The target, a thioredoxin family protein from a Myxococcales bacterium: MRPREGETLSAMFDRMHGAAVAEDKRVLVMFSADWCEPCRHIDLELGNSHPASMIGDVRVLEIKEDDWVAAARMDEFNALRRRWEPVMGTYPLVVLLDAQGKRVDEMKEAAERLEAEGVAATLPVWLESSKKR

The starting design, a 93-residue minibinder: MKSEEKLKKILRDILKELKSSDRDKRDIFDDYKEEIADLYGLNEEQIYSLRNSVIAMYDEGSLERNVKNIVEKAERMRKHNEDKEKLKYLFGQ

The site centered on the target's Trp35-Cys36-Glu37-Pro38 stretch. Around it lay the acidic Glu65 and Asp66, a helical surface with Val69 and Met74, the loop from Met88 to Tyr91, and a largely hydrophobic patch including Met107 and Trp126. The binder met this surface with its third and fourth helices and its C-terminal tail.

All structures and binding outcomes here are model predictions, and experiments might show something different. Each step mutated the best design so far, the incumbent, and was judged against it.

## Step 1: Positions 72 and 76

Following Glu72 to Asp and Arg76 to Tyr, the target was predicted to be bound about as well as by the incumbent. The shorter Asp72 kept a salt bridge to the target's Arg82 but lost the one to Arg81. Tyr76 lay along the target's Met88 to Tyr91 loop, replacing a salt bridge to Glu85 with a hydrogen bond and removing a positive charge near Arg81. Gains and losses may have cancelled, and the starting design stayed.

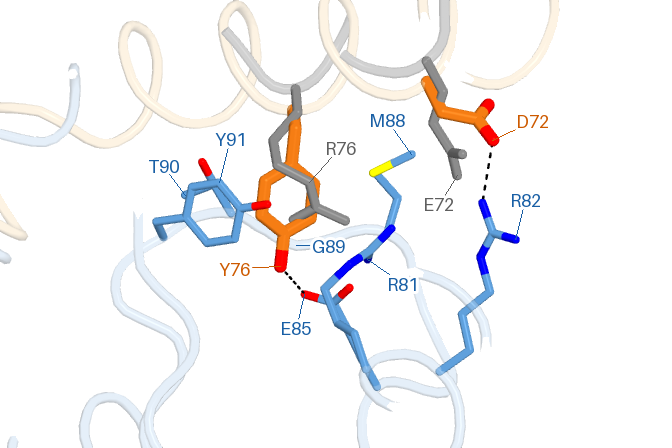
Arg76 to Tyr and Glu72 to Asp, with old side chains in gray, new ones in orange, and the target's Arg81, Arg82, Glu85 and Met88 to Tyr91 in blue. Dashes in these pictures mark polar contacts in a single prediction; only those that persist from model to model count as bonds in the text.

## Step 2: Positions 72, 73 and 91

With Glu72 to Met, Lys73 to Phe and Phe91 to Leu, predicted binding deteriorated sharply. Met72 gave up the salt bridges to the target's Arg81 and Arg82. Phe73 touched the target's Val69 and Met74 but could not pair with Glu65, while Leu91 stayed against its Ile42 and Glu45. Trading charge pairs for hydrophobic side chains may have been costly, though no mutation could be blamed alone.

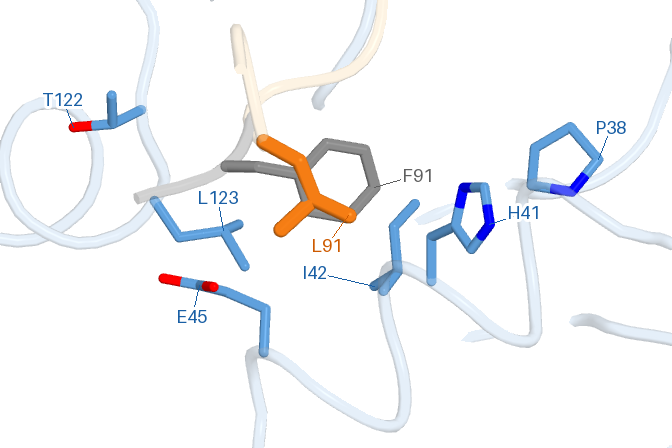
Phe91 to Leu, beside the target's His41, Ile42 and Glu45.

## Step 3: Positions 69, 83 and 88

After Asn69 to Arg, Asp83 to Ala and Lys88 to Ser, the binder was predicted to bind more loosely. Asn69 had rested on the target's Met74 and hydrogen-bonded to Asp75 and Asn78; the longer arginine made only a salt bridge to Asp75. The binder's Glu72 also lost its salt bridges. Positions 83 and 88 had little contact to lose, so the trouble plausibly lay around position 69.

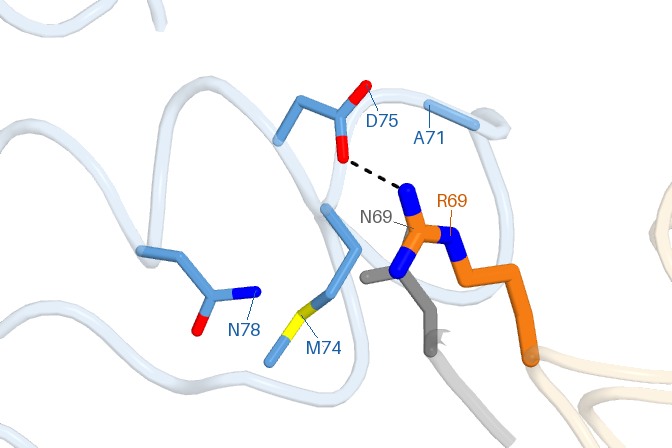
Asn69 to Arg, with the target's Met74, Asp75 and Asn78.

## Step 4: Positions 46, 76 and 89

Once Gln46 to Leu, Arg76 to Gln and Tyr89 to Asn were in the sequence, computed affinity was lower. Leu46 stayed against the target's Trp35. Neutral Gln76 still reached the target's Met88 and Tyr91 but had no salt bridge to Glu85, and Asn89 lost the contact the tyrosine had made with the target's Pro38. Either loss could have contributed.

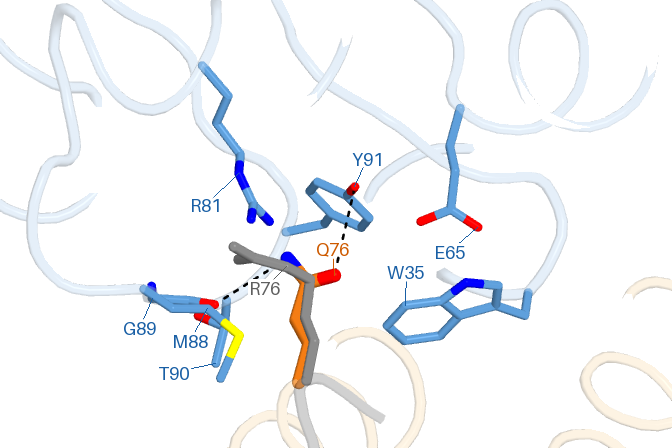
Arg76 to Gln, among the target's Trp35, Arg81, Met88 and Tyr91.

## Step 5: Positions 56, 57 and 72

The variant with Ala56 to Ser, Met57 to Glu and Glu72 to Lys was expected to bind worse. Ser56, like the alanine, only grazed the target's Val69. Glu57 left the target's Met74 and set a charged side chain against nonpolar Val69. Lys72 made no lasting contact, as one might expect of a positive residue replacing the partner of the target's Arg81 and Arg82.

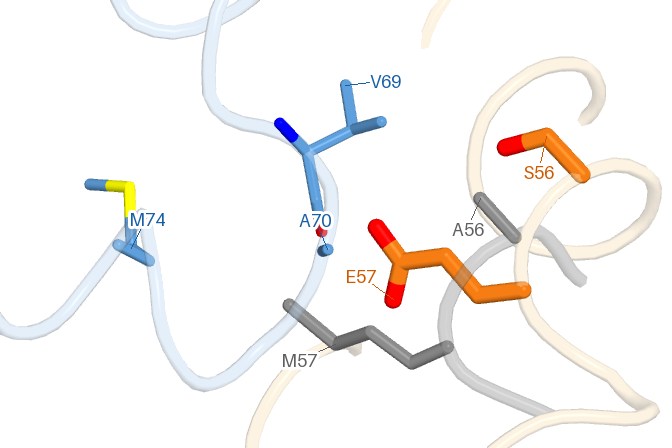
Met57 to Glu and Ala56 to Ser, facing the target's Val69, Ala70 and Met74.

## Step 6: Positions 73, 77 and 92

Following Lys73 to Arg, Met77 to Ile and Gly92 to Asn, the target was predicted to be bound less well. Arg73 added a salt bridge to the target's Asp66, and Asn92 found no partner. Ile77 still touched the target's Trp35, but the binder's Gln46 and Ser49 both came off that ring. A branched side chain may have fitted there less well than flexible methionine.

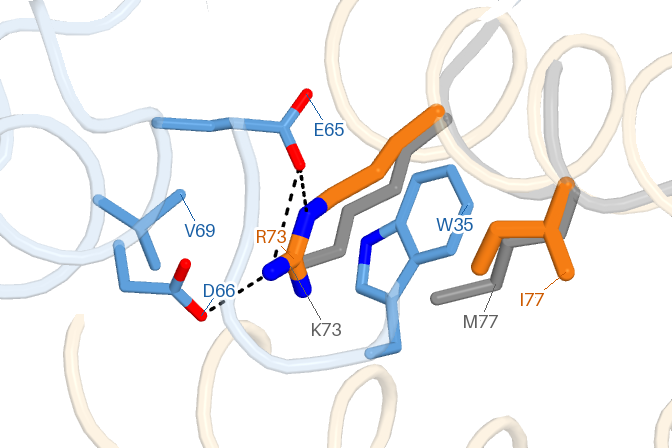
Lys73 to Arg and Met77 to Ile, with the target's Trp35, Glu65, Asp66 and Val69.

## Step 7: Positions 66, 76 and 91

With Asn66 to Trp, Arg76 to Val and Phe91 to Thr, modelled binding deteriorated. Trp66 lost the asparagine's contact with the target's Ala71. Short Val76 touched the target's Trp35 and Met88 but offered nothing polar to Glu85 or Gly89. Thr91 exchanged the phenylalanine's side-chain contacts for a backbone hydrogen bond to the target's Ala121. Every mutation gave something up, so the cause remained open.

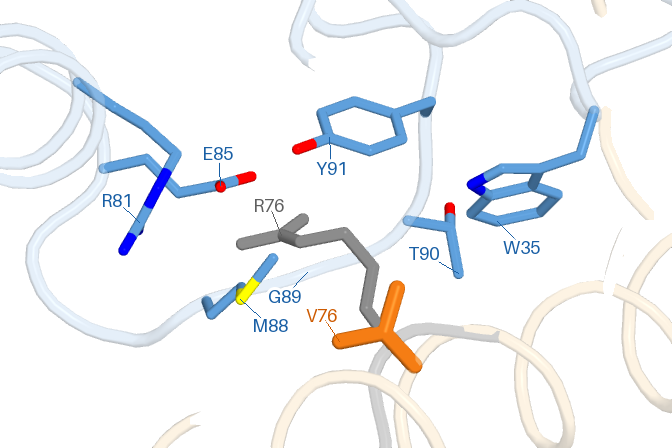
Arg76 to Val, with the target's Trp35, Glu85, Met88 and Tyr91.

## Step 8: Positions 46 and 93

After Gln46 to Met and Gln93 to Arg, the binder was predicted to bind tighter, and this design became the incumbent. Met46 lay against the target's Trp35 as the glutamine had, and a sulfur-containing, nonpolar side chain generally suits an indole ring. Position 93 had no stable contact before or after, while the binder's Leu87 gained one with the target's Pro92. Met46 was the likelier contributor, but it was never tested alone.

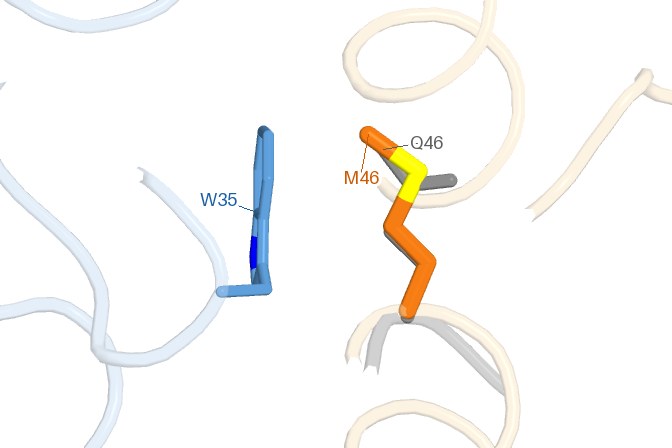
Gln46 to Met, against the target's Trp35.

## Step 9: Positions 72 and 91

Once Glu72 to Met and Phe91 to Arg were in place, predicted affinity was lower. In the new incumbent, Phe91 sat against the target's Met107, Ala121, Thr122, Leu123 and Trp126. Arg91 kept only backbone hydrogen bonds there, which suggested that this greasy patch had little use for a charged side chain. Met72 again forfeited the salt bridges to the target's Arg81 and Arg82.

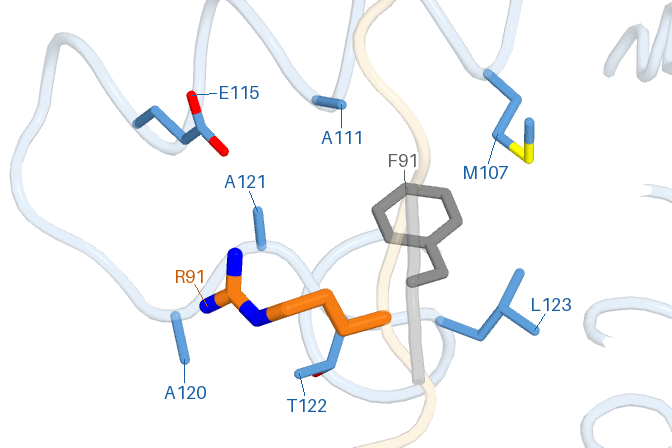
Phe91 to Arg, beside the target's Met107, Ala121, Thr122 and Leu123.

## Step 10: Positions 79 and 92

The variant with Lys79 to Gly and Gly92 to Tyr bound worse in the model. Lys79 had leaned on the target's Gly89 and Thr90, whereas glycine only brushed Thr90, and the binder's Arg76 lost a hydrogen bond to that threonine. Tyr92 made no lasting contact. Glycine also tends to destabilize helices, which may have added to the cost.

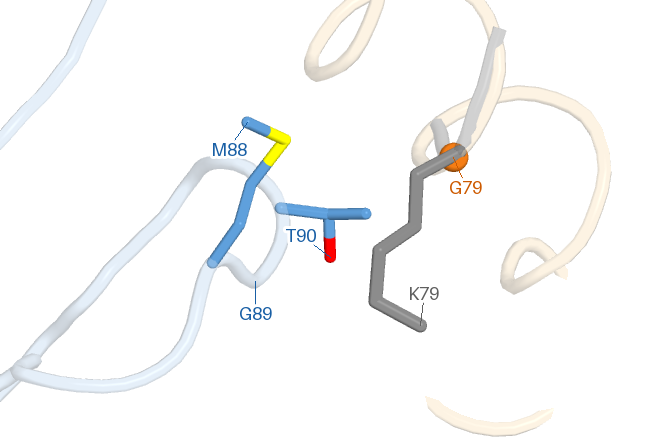
Lys79 to Gly, next to the target's Met88, Gly89 and Thr90.

## Step 11: Positions 26 and 68

Following Arg26 to Lys and Lys68 to Arg, the target was expected to be bound about as well as by the incumbent, which stayed. Position 26 had no stable target contact with either residue, and position 68 lost only a marginal one with the target's Asp75. Both swaps preserved charge outside the core of the interface.

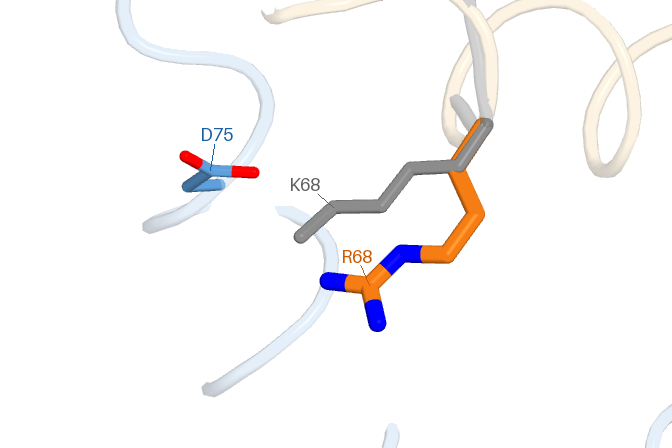
Lys68 to Arg, near the target's Asp75.

## Step 12: Positions 73 and 75

With Lys73 to Asn and Glu75 to Tyr, predicted binding was essentially unchanged, and neither mutation was kept. Asn73 lost the salt bridge to the target's Glu65, while Tyr75 rested on the target's Met88 as the glutamate had. Either that salt bridge was worth little, or the aromatic ring made up for it.

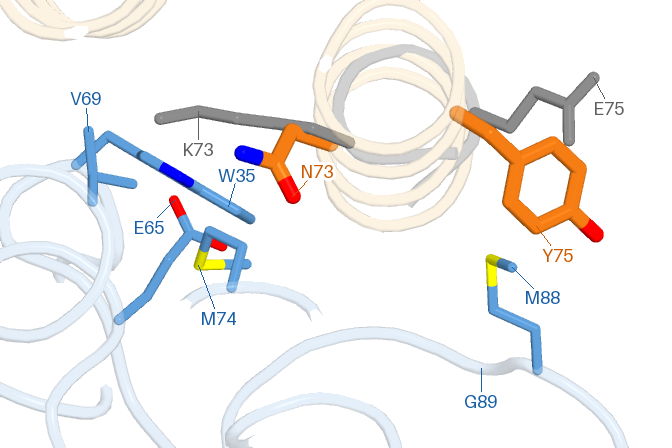
Lys73 to Asn and Glu75 to Tyr, with the target's Glu65, Met74 and Met88.

## Step 13: Positions 56 and 65

After Ala56 to Thr and Arg65 to Gln, the binder was predicted to bind much as before, so the incumbent stayed. The larger Thr56 made fuller contact with the target's Val69 and reached Ala70. Gln65 lost a faint contact with the target's Ala71, and the binder's Leu87 slipped off the target's Pro92, perhaps offsetting the gain.

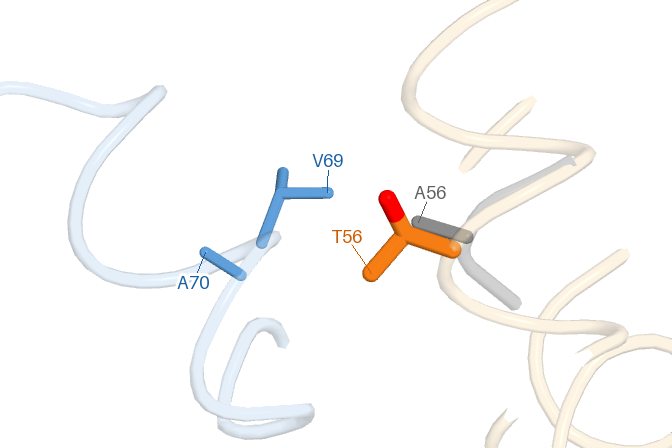
Ala56 to Thr, facing the target's Val69 and Ala70.

## Step 14: Positions 45, 72 and 80

Once Glu45 to Trp, Glu72 to Ser and His80 to Leu were introduced, computed affinity was lower. Trp45 stayed on the target's Trp35 but lost the salt bridge to Arg40, and Ser72 lost those to the target's Arg81 and Arg82. Leu80 occupied the histidine's niche by the target's Trp35 and Pro38, but could not hydrogen-bond to the backbone of Tyr91. These polar losses probably mattered in combination.

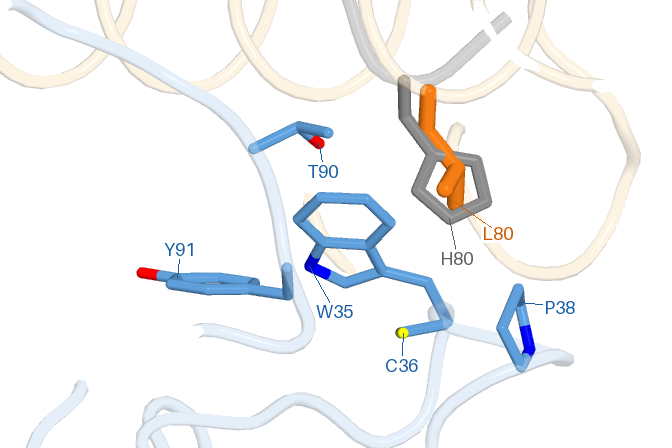
His80 to Leu, among the target's Trp35, Cys36, Pro38, Thr90 and Tyr91.

## Step 15: Positions 56, 69 and 84

The variant with Ala56 to Val, Asn69 to Leu and Lys84 to Arg was predicted to bind better and became the incumbent. The binder shifted on the target. Val56 settled against the target's Ala70, and Leu69 met its Ala72, giving up the asparagine's contacts with Met74, Asp75 and Asn78. Arg84 formed a salt bridge to the target's Glu37, where the lysine had no stable partner.

The binder's Ser49 also gained hydrogen bonds to the target's Asp34 and Asp66, while the binder's Glu72 and Lys73 lost their links to the target's Arg82 and Glu65. With so much rearranged, no single mutation could take the credit.

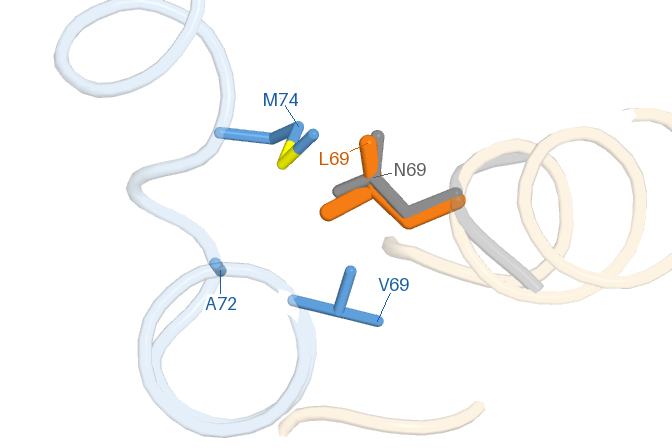
Asn69 to Leu, with the old binder laid onto the new pose beside the target's Val69, Ala72 and Met74.

## Step 16: Positions 77 and 91

Following Met77 to Tyr and Phe91 to Trp, the target was predicted to be bound far worse than by the incumbent. Met77 had lain against the target's Trp35, and Phe91 in the patch around its Met107 and Trp126. The model could no longer place the binder reliably, so the new contacts could not be read. Crowding by either larger ring was one possible cause.

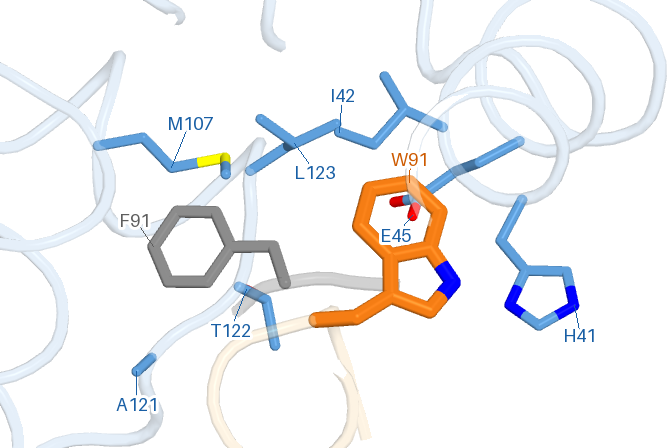
Phe91 to Trp, with the target's Ile42, Met107, Ala121 and Leu123.

## What this target wants

The best design came from step 15 and carried Gln46 to Met, Ala56 to Val, Asn69 to Leu, Lys84 to Arg and Gln93 to Arg. It was predicted to bind far better than the starting design, with a confidently modelled interface.

Its sequence: MKSEEKLKKILRDILKELKSSDRDKRDIFDDYKEEIADLYGLNEEMIYSLRNSVIVMYDEGSLERNVKLIVEKAERMRKHNEDREKLKYLFGR

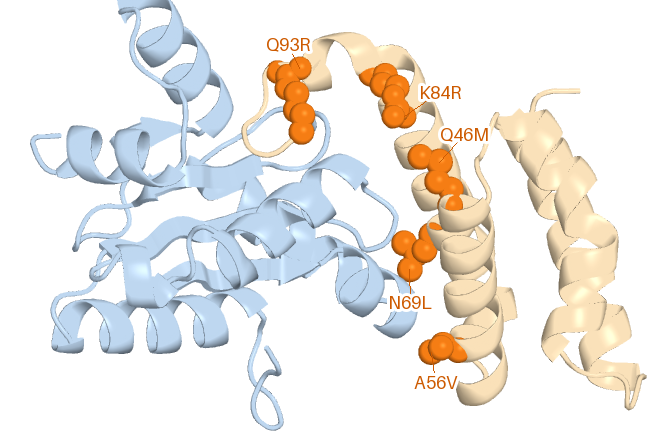
The final complex, with the target in pale blue, the binder in pale orange and side chains that differ from the start as orange spheres.

The predictions favored enclosing the target's Trp35, using flexible methionines at binder positions 46 and 77 alongside Ser49, Arg76 and His80. They also favored aliphatic side chains at 56, 57 and 69 against the target's Ala70 and Ala72, and phenylalanine at 91 for the patch around its Met107 and Trp126.

Complementary polar groups completed the favored interface. The binder's Glu45 paired with the target's Arg40, Lys73 with Asp66, Arg76 with Glu65 and Arg84 with Glu37, while its Ser49 hydrogen-bonded to the target's Asp34 and Asp66.

Mutations always came in groups, so the warnings are tentative. The predictions disfavored designs that replaced the binder's Phe91 or Met77, put glutamine or valine at 76, or placed glycine at 79. Removing the acid at 72 also went with weaker predicted binding in the earlier pose, although that residue no longer held a salt bridge in the final one.